User: The target is an acetyltransferase (GNAT) family protein from Pseudomonadota.

Target sequence: MTYRITTDLDDMDFSVIHGFIANSYWARGIPETTLRKALENSLCFAVLTAEGELVAFARMITDRATFAYLADVFVLESYRGLGLSKKMMSAILAHQDLQGLRRMMLATKDAHGLYKQFGFEAIAEPDRLMQYLRPNVYQAAD

Starting minibinder: SEEELEKMSLEELEALAEYYRKYGDEMPDEHLVDFYRVLRYALKKAKEAGNEEAAEKYREFLEKAEQAMSEEELEKAR

Computed backbone of the complex, before any changes:
Amino acid sequence: MTYRITTDLDDMDFSVIHGFIANSYWARGIPETTLRKALENSLCFAVLTAEGELVAFARMITDRATFAYLADVFVLESYRGLGLSKKMMSAILAHQDLQGLRRMMLATKDAHGLYKQFGFEAIAEPDRLMQYLRPNVYQAAD
Amino acid sequence: SEEELEKMSLEELEALAEYYRKYGDEMPDEHLVDFYRVLRYALKKAKEAGNEEAAEKYREFLEKAEQAMSEEELEKAR
Repeated sequence: MTYRITTDLDDMDFSVIHGFIANSYWARGIPETTLRKALENSLCFAVLTAEGELVAFARMITDRATFAYLADVFVLESYRGLGLSKKMMSAILAHQDLQGLRRMMLATKDAHGLYKQFGFEAIAEPDRLMQYLRPNVYQAAD
Repeated sequence: SEEELEKMSLEELEALAEYYRKYGDEMPDEHLVDFYRVLRYALKKAKEAGNEEAAEKYREFLEKAEQAMSEEELEKAR
């Protein structure tokens, strides 16, 4: 396999990451400054081509000791179906700073079959999770 | 099978390729060999139809798939 996985933000094309996430259903309109801060305070994973082009991404929000939340997972459309998200998940689960965590969490609309392969399960008592949602936080004021 | 793929129209092969694109990562790893075969027959049918846009699309996607495959997977797929 000639694709490479990196956790070095200097290897990651921010414009590609922002372009995808700002048009996603979960973070539509996210400002560049907000996303830069998020990346800088997370453990990020990217899949690169041999030419160094970013084609897949994931972000672990974590204290590297007790808990992690997997966010912003994507594979560029023309690279889907090739097992790159599986390779990225394997790298995530093998990463030294992510060992020994009591819990890793994610939310997914339509990728349950992918994450089940890596040991993720639906939460048995979902009512125990609560959120404070600001659904319009990235929308500009009129 | 390859016999079944050979009988499929370009439109049917395109639908099957799109299915693998959307759902392949939820399948066992052997899916990549099967996906590659679908792409190869889609390219073949696109060339036979003179559909140069489709032929280029599947040629490019085959290249991306080969870069993700092991030598063992490539031997099985070819």

Every structure and outcome here is predicted, and none is measured.

What happens with the binder replacements F to M at position 61 and Q to P at position 67?

Model: They give a predicted gain, and this mutant becomes the reference. In helix 4, M61 loses phenylalanine's steady packing against target S78 and L82. Binder P67 still touches target Y3, trading a backbone hydrogen bond with T2 for contact with M1. These contacts do not clearly explain the gain.

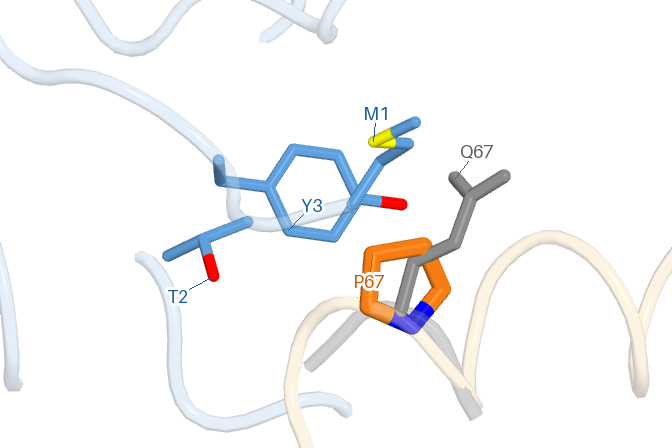
Q to P at position 67, old side chain gray and new orange, with target M1, T2 and Y3 in blue. Only one of the repeated predictions is pictured each time, with dashes for its possible hydrogen bonds; only those that persist from model to model count as bonds in the text.

User: What about E to Q at position 26 with P to V at position 67?

Model: The pair is predicted to be neutral, so the reference stands. Binder Q26 adds hydrogen bonds to the target backbone at D110 and G113, while V67 lies against target T2 and Y3. The two effects could be negligible or could cancel.

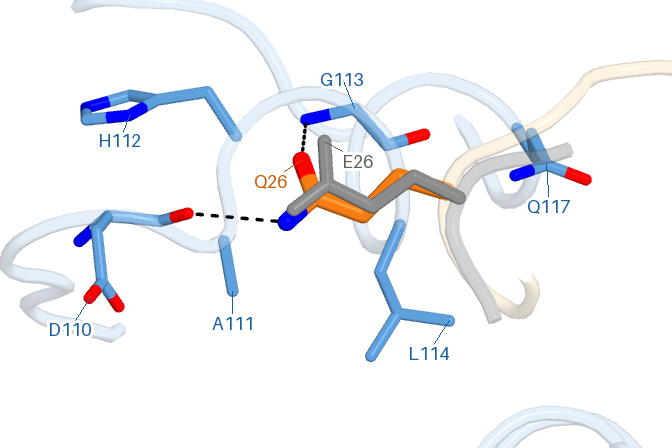
E to Q at position 26, beside target D110 and G113.

User: And D to Y at position 29 with A to W at position 68?

Model: That is a large predicted loss. Binder W68 reaches a broad hydrophobic patch including target V47, Y79 and L84, but Y29 gives up the salt bridge to target K86. The missing charge or the added bulk may be responsible.

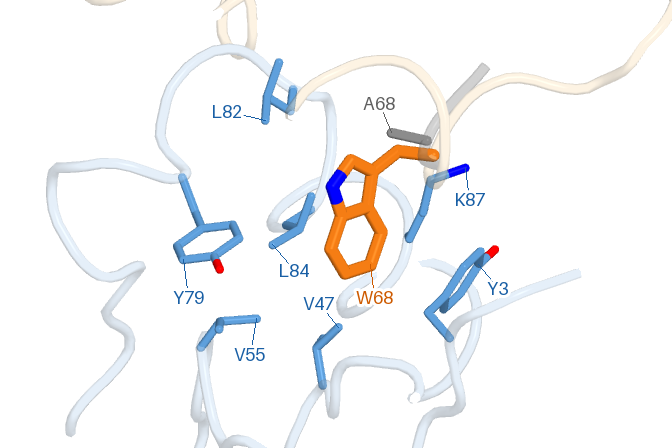
A to W at position 68, among target Y3, V47, Y79 and L84.

User: How does R to K at position 21 fare?

Model: It scores level with the reference and is not kept. Lysine preserves the salt bridge to target E77 but loses the packing against R80 and the hydrogen bonds to the E77 and G81 backbones, suggesting those are dispensable.

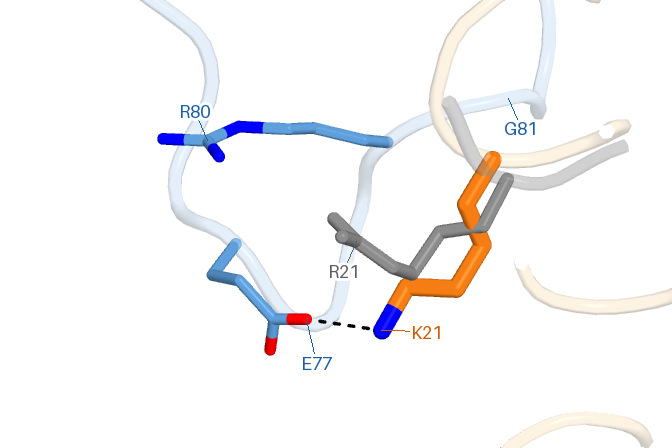
R to K at position 21, near target E77, R80 and G81.

User: What of D to G at position 25 with E to K at position 26?

Model: This mutant scores far below the reference. It cannot be placed reliably on the target, so its contacts are unknown. In the reference, D25 hydrogen-bonds to target L82, G83 and S85, and E26 rests against target G113 and L114. Glycine may loosen helix 2, and the neighboring charge reversal may also matter.

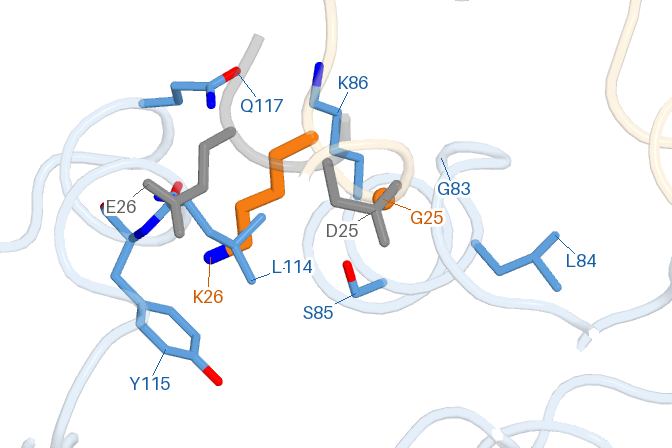
D to G at position 25 and E to K at position 26, overlaid on the reference pose near target S85 and L114.

User: Suppose we take D to L at position 25 and E to L at position 26?

Model: Together they are predicted to impair binding. Binder L25 contacts target K86 and Q117 but loses the hydrogen bonds to L82, G83 and S85, and binder L26 touches only target G113. Leucine side chains cannot hydrogen-bond, so two may suit this exposed backbone poorly.

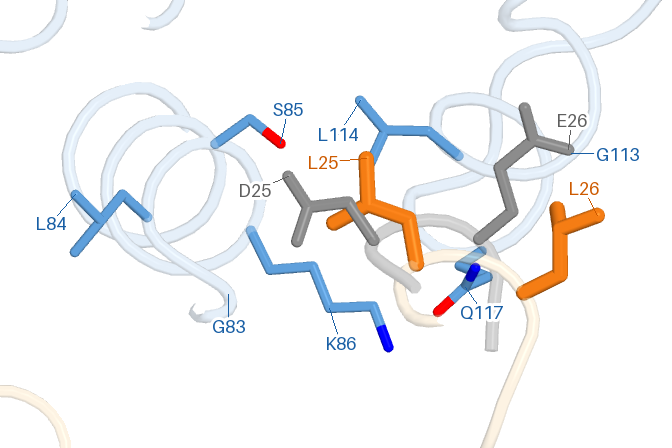
D to L at position 25 and E to L at position 26, with target K86, G113 and Q117.

User: What about L to V at position 32 with F to Q at position 35?

Model: The mutant is a poorer predicted binder. In helix 3, the shorter V32 only grazes target L82, and Q35 exchanges aromatic packing against target G81 and L82 for a hydrogen bond to the G81 backbone. Reduced hydrophobic cover over L82 is a plausible cause.

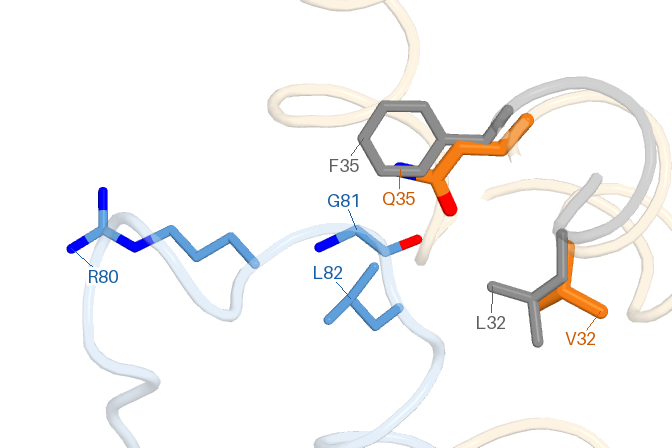
L to V at position 32 and F to Q at position 35, facing target G81 and L82.

User: And L to Y at position 32?

Model: Predicted binding is essentially unchanged, and leucine stays. Tyrosine retains contact with target L82, extends to G81 and G83, and hydrogen-bonds to K86, while binder H31 loses its bond to target G81. A larger residue apparently fits without adding much.

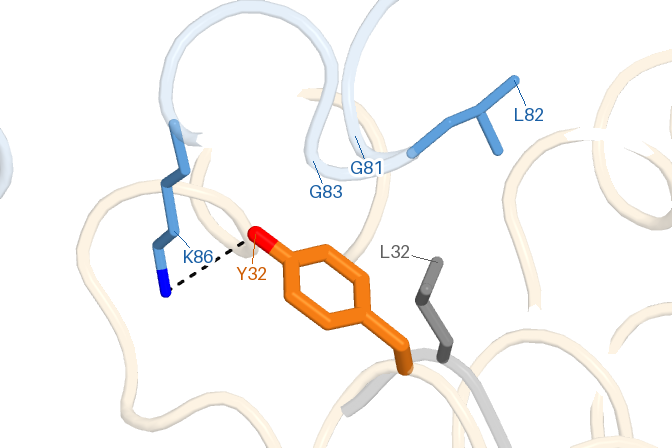
L to Y at position 32, alongside target L82 and K86.

User: How about M to E at position 27 with A to I at position 68?

Model: This pair is predicted to be deleterious. Binder E27 keeps the backbone hydrogen bond to target K86, and I68 reaches beyond target Y3 to L82, L84 and K87. The contacts leave the loss unexplained, though bulk at position 68 is again a suspect.

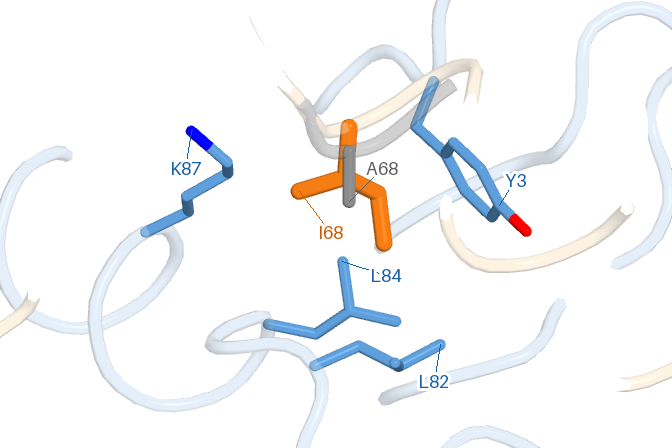
A to I at position 68, with target Y3, L82, L84 and K87.

User: What comes of R to F at position 21 with E to W at position 26?

Model: A large predicted loss results. Binder F21 touches target E77 without the former salt bridge or hydrogen bond. Binder W26 adds contact with target A111, while its neighbor D25 loses the bond to target S85. Either ring might be a poor substitute for a flexible polar side chain.

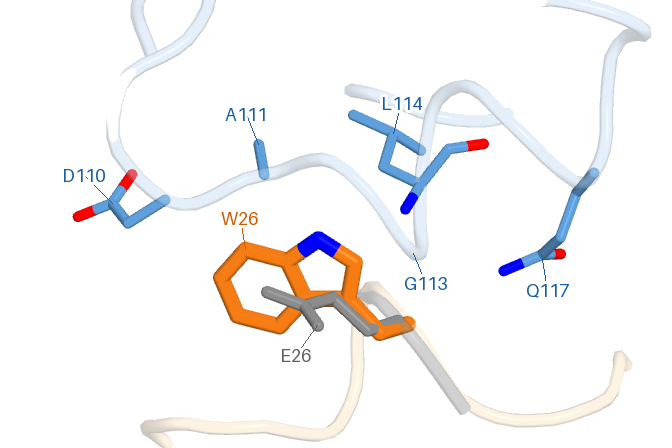
E to W at position 26, near target A111, G113 and L114.

User: What does D to K at position 25 do?

Model: It is predicted to be neutral and is not carried forward. Lysine gives up the hydrogen bonds to target L82, G83 and S85, instead leaning on L114 and bonding to Q117 through its backbone. Aspartate's network therefore seems replaceable, perhaps because the new contacts compensate.

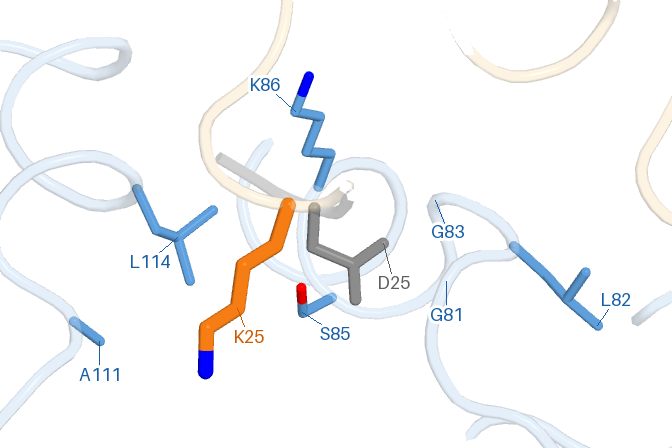
D to K at position 25, with target G83, S85 and L114.

User: And E to Q at position 26 by itself?

Model: It is predicted to improve binding, giving a new reference. Glutamine keeps the contacts with target G113, L114 and Q117, adds A111, and hydrogen-bonds to the D110 and G113 backbones. Its amide can donate to backbone carbonyls, which glutamate cannot, and that probably explains the gain. Valine at binder position 67 apparently offset this benefit earlier.

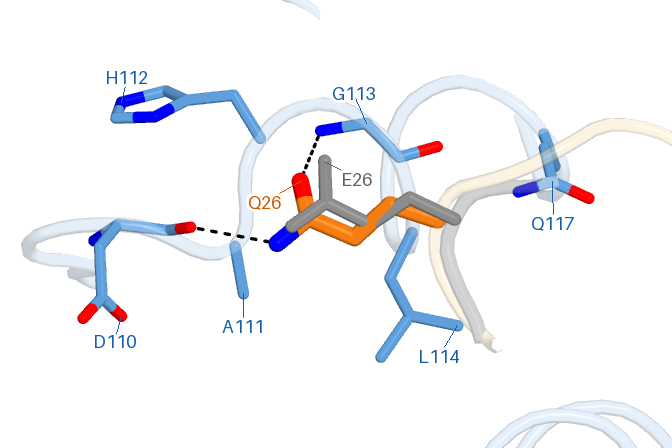
E to Q at position 26, among target D110, A111, G113 and Q117.

User: How do D to P at position 25 and F to L at position 35 compare?

Model: They score far below the reference. Binder P25 loses the hydrogen bonds to target G83 and S85, and L35 scarcely reaches target G81 and L82. Proline may distort helix 2 while leucine thins the packing, but their shares cannot be separated.

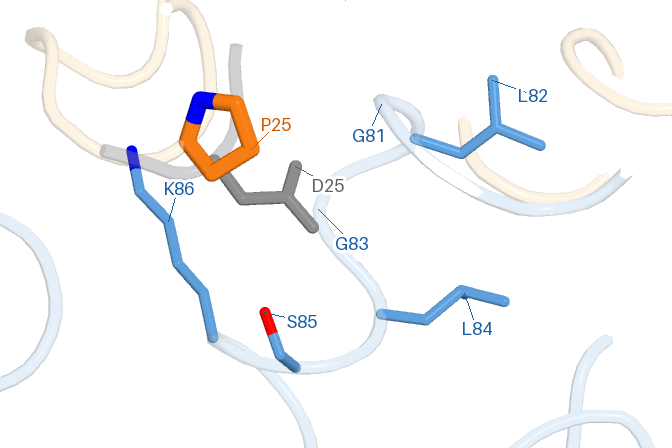
D to P at position 25, beside target G83, S85 and K86.

User: What about R to K at position 21 with M to Y at position 27?

Model: There is no clear predicted change, so neither is kept. Binder K21 again holds only the salt bridge to target E77. Position 27 bonds to target K86 through its backbone, which tyrosine supplies just as methionine does.

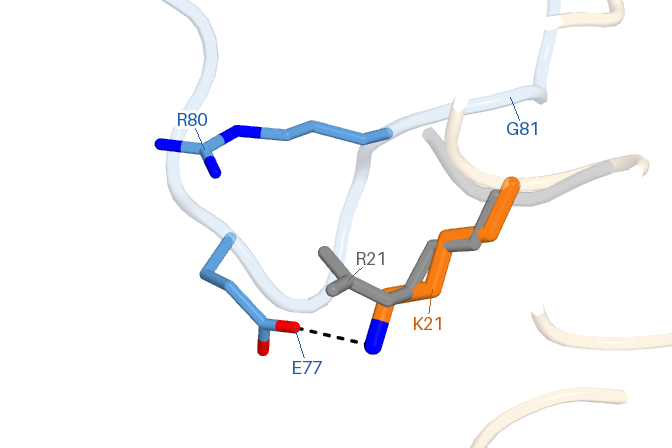
R to K at position 21, facing target E77 and R80.

User: And K to N at position 64?

Model: It scores about the same as the reference, which stays. Asparagine preserves the backbone bond to target Y3 and the packing against Y79. It swaps packing against S78 for a hydrogen bond to that residue's backbone, seemingly an even trade.

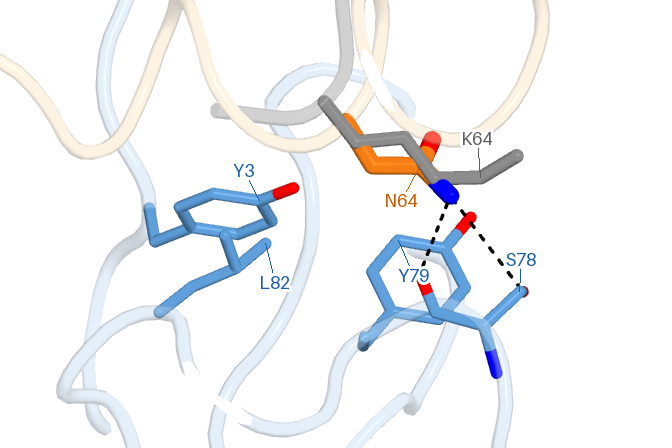
K to N at position 64, near target Y3, S78 and Y79.

User: What happens with Q to Y at position 26 and K to M at position 64?

Model: They make a poorer predicted binder. Binder M64 keeps lysine's contacts, whereas Y26 loses the hydrogen bonds to target D110 and G113, and binder D25 loses those to target S85 and Q117. That points toward position 26 without isolating it.

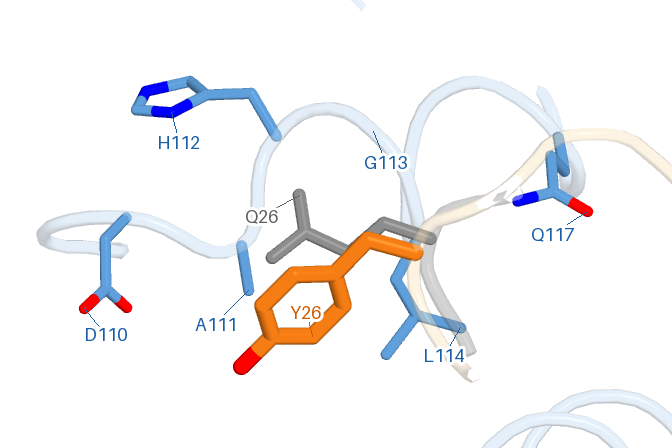
Q to Y at position 26, with target D110, A111, G113 and L114.

User: What of R to K at position 21 with A to N at position 68?

Model: The combination is predicted to be neutral and is not adopted. Binder K21 keeps the salt bridge to target E77, while N68 touches target Y3 and L84 and hydrogen-bonds to the L82 backbone. A modest polar residue seems tolerated at position 68.

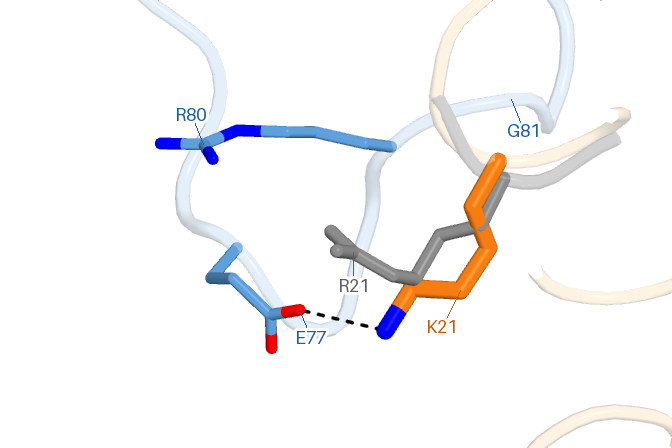
R to K at position 21, alongside target E77, R80 and G81.

User: And R to Q at position 21 with K to N at position 64?

Model: This mutant is a predicted gain and becomes the reference. Binder Q21 loses the salt bridge but still bonds to the backbone of target E77 and touches R80, now without a positive charge beside that arginine. Binder N64 hydrogen-bonds to both backbone and side chain of target S78. Since N64 alone is neutral, Q21 probably contributes, perhaps by easing repulsion, though the two may cooperate.

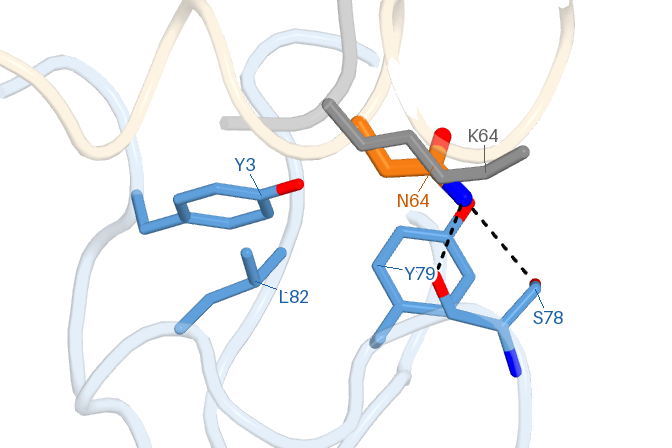
K to N at position 64, among target Y3, S78, Y79 and L82.

User: Which design is best overall?

Model: That latest reference, a far better predicted binder than the start. It carries Q21, Q26, M61, N64 and P67.

Its sequence: SEEELEKMSLEELEALAEYYQKYGDQMPDEHLVDFYRVLRYALKKAKEAGNEEAAEKYREMLENAEPAMSEEELEKAR

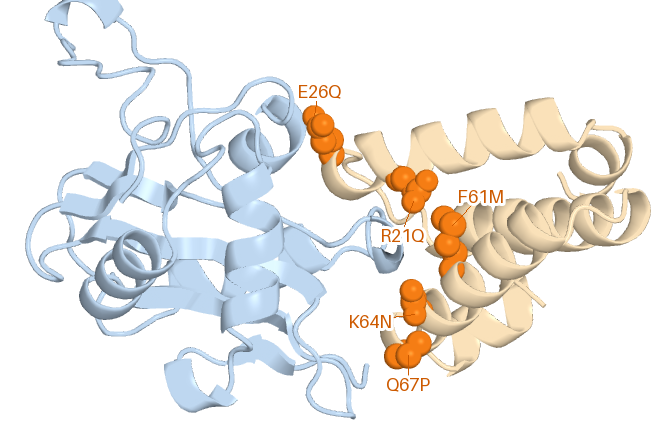
The final complex, target pale blue and binder pale orange, with side chains that differ from the start as orange spheres.

User: What does this target want from a binder?

Model: The predictions favor polar groups on helix 2 that meet the target's exposed backbone. The clearest case is glutamine at position 26, bonding to target D110 and G113. Position 25 accepts aspartate or lysine. Glutamine at 21, beside target E77 and R80, is favored together with asparagine at 64, against target S78.

They also favor hydrophobic cover over target G81 and L82, from leucine or tyrosine at 32 and phenylalanine at 35. In helix 4, methionine at 61 with proline at 67 is preferred to the starting pair, and alanine at 68 suffices against target Y3.

The features to avoid come from paired replacements, so each is less certain: glycine, proline or leucine at 25, aromatics, leucine or lysine at 26, smaller residues at 32 and 35, bulky hydrophobics at 68, and loss of the salt bridge from binder D29 to target K86. Extra contacts alone do not reliably improve predicted binding.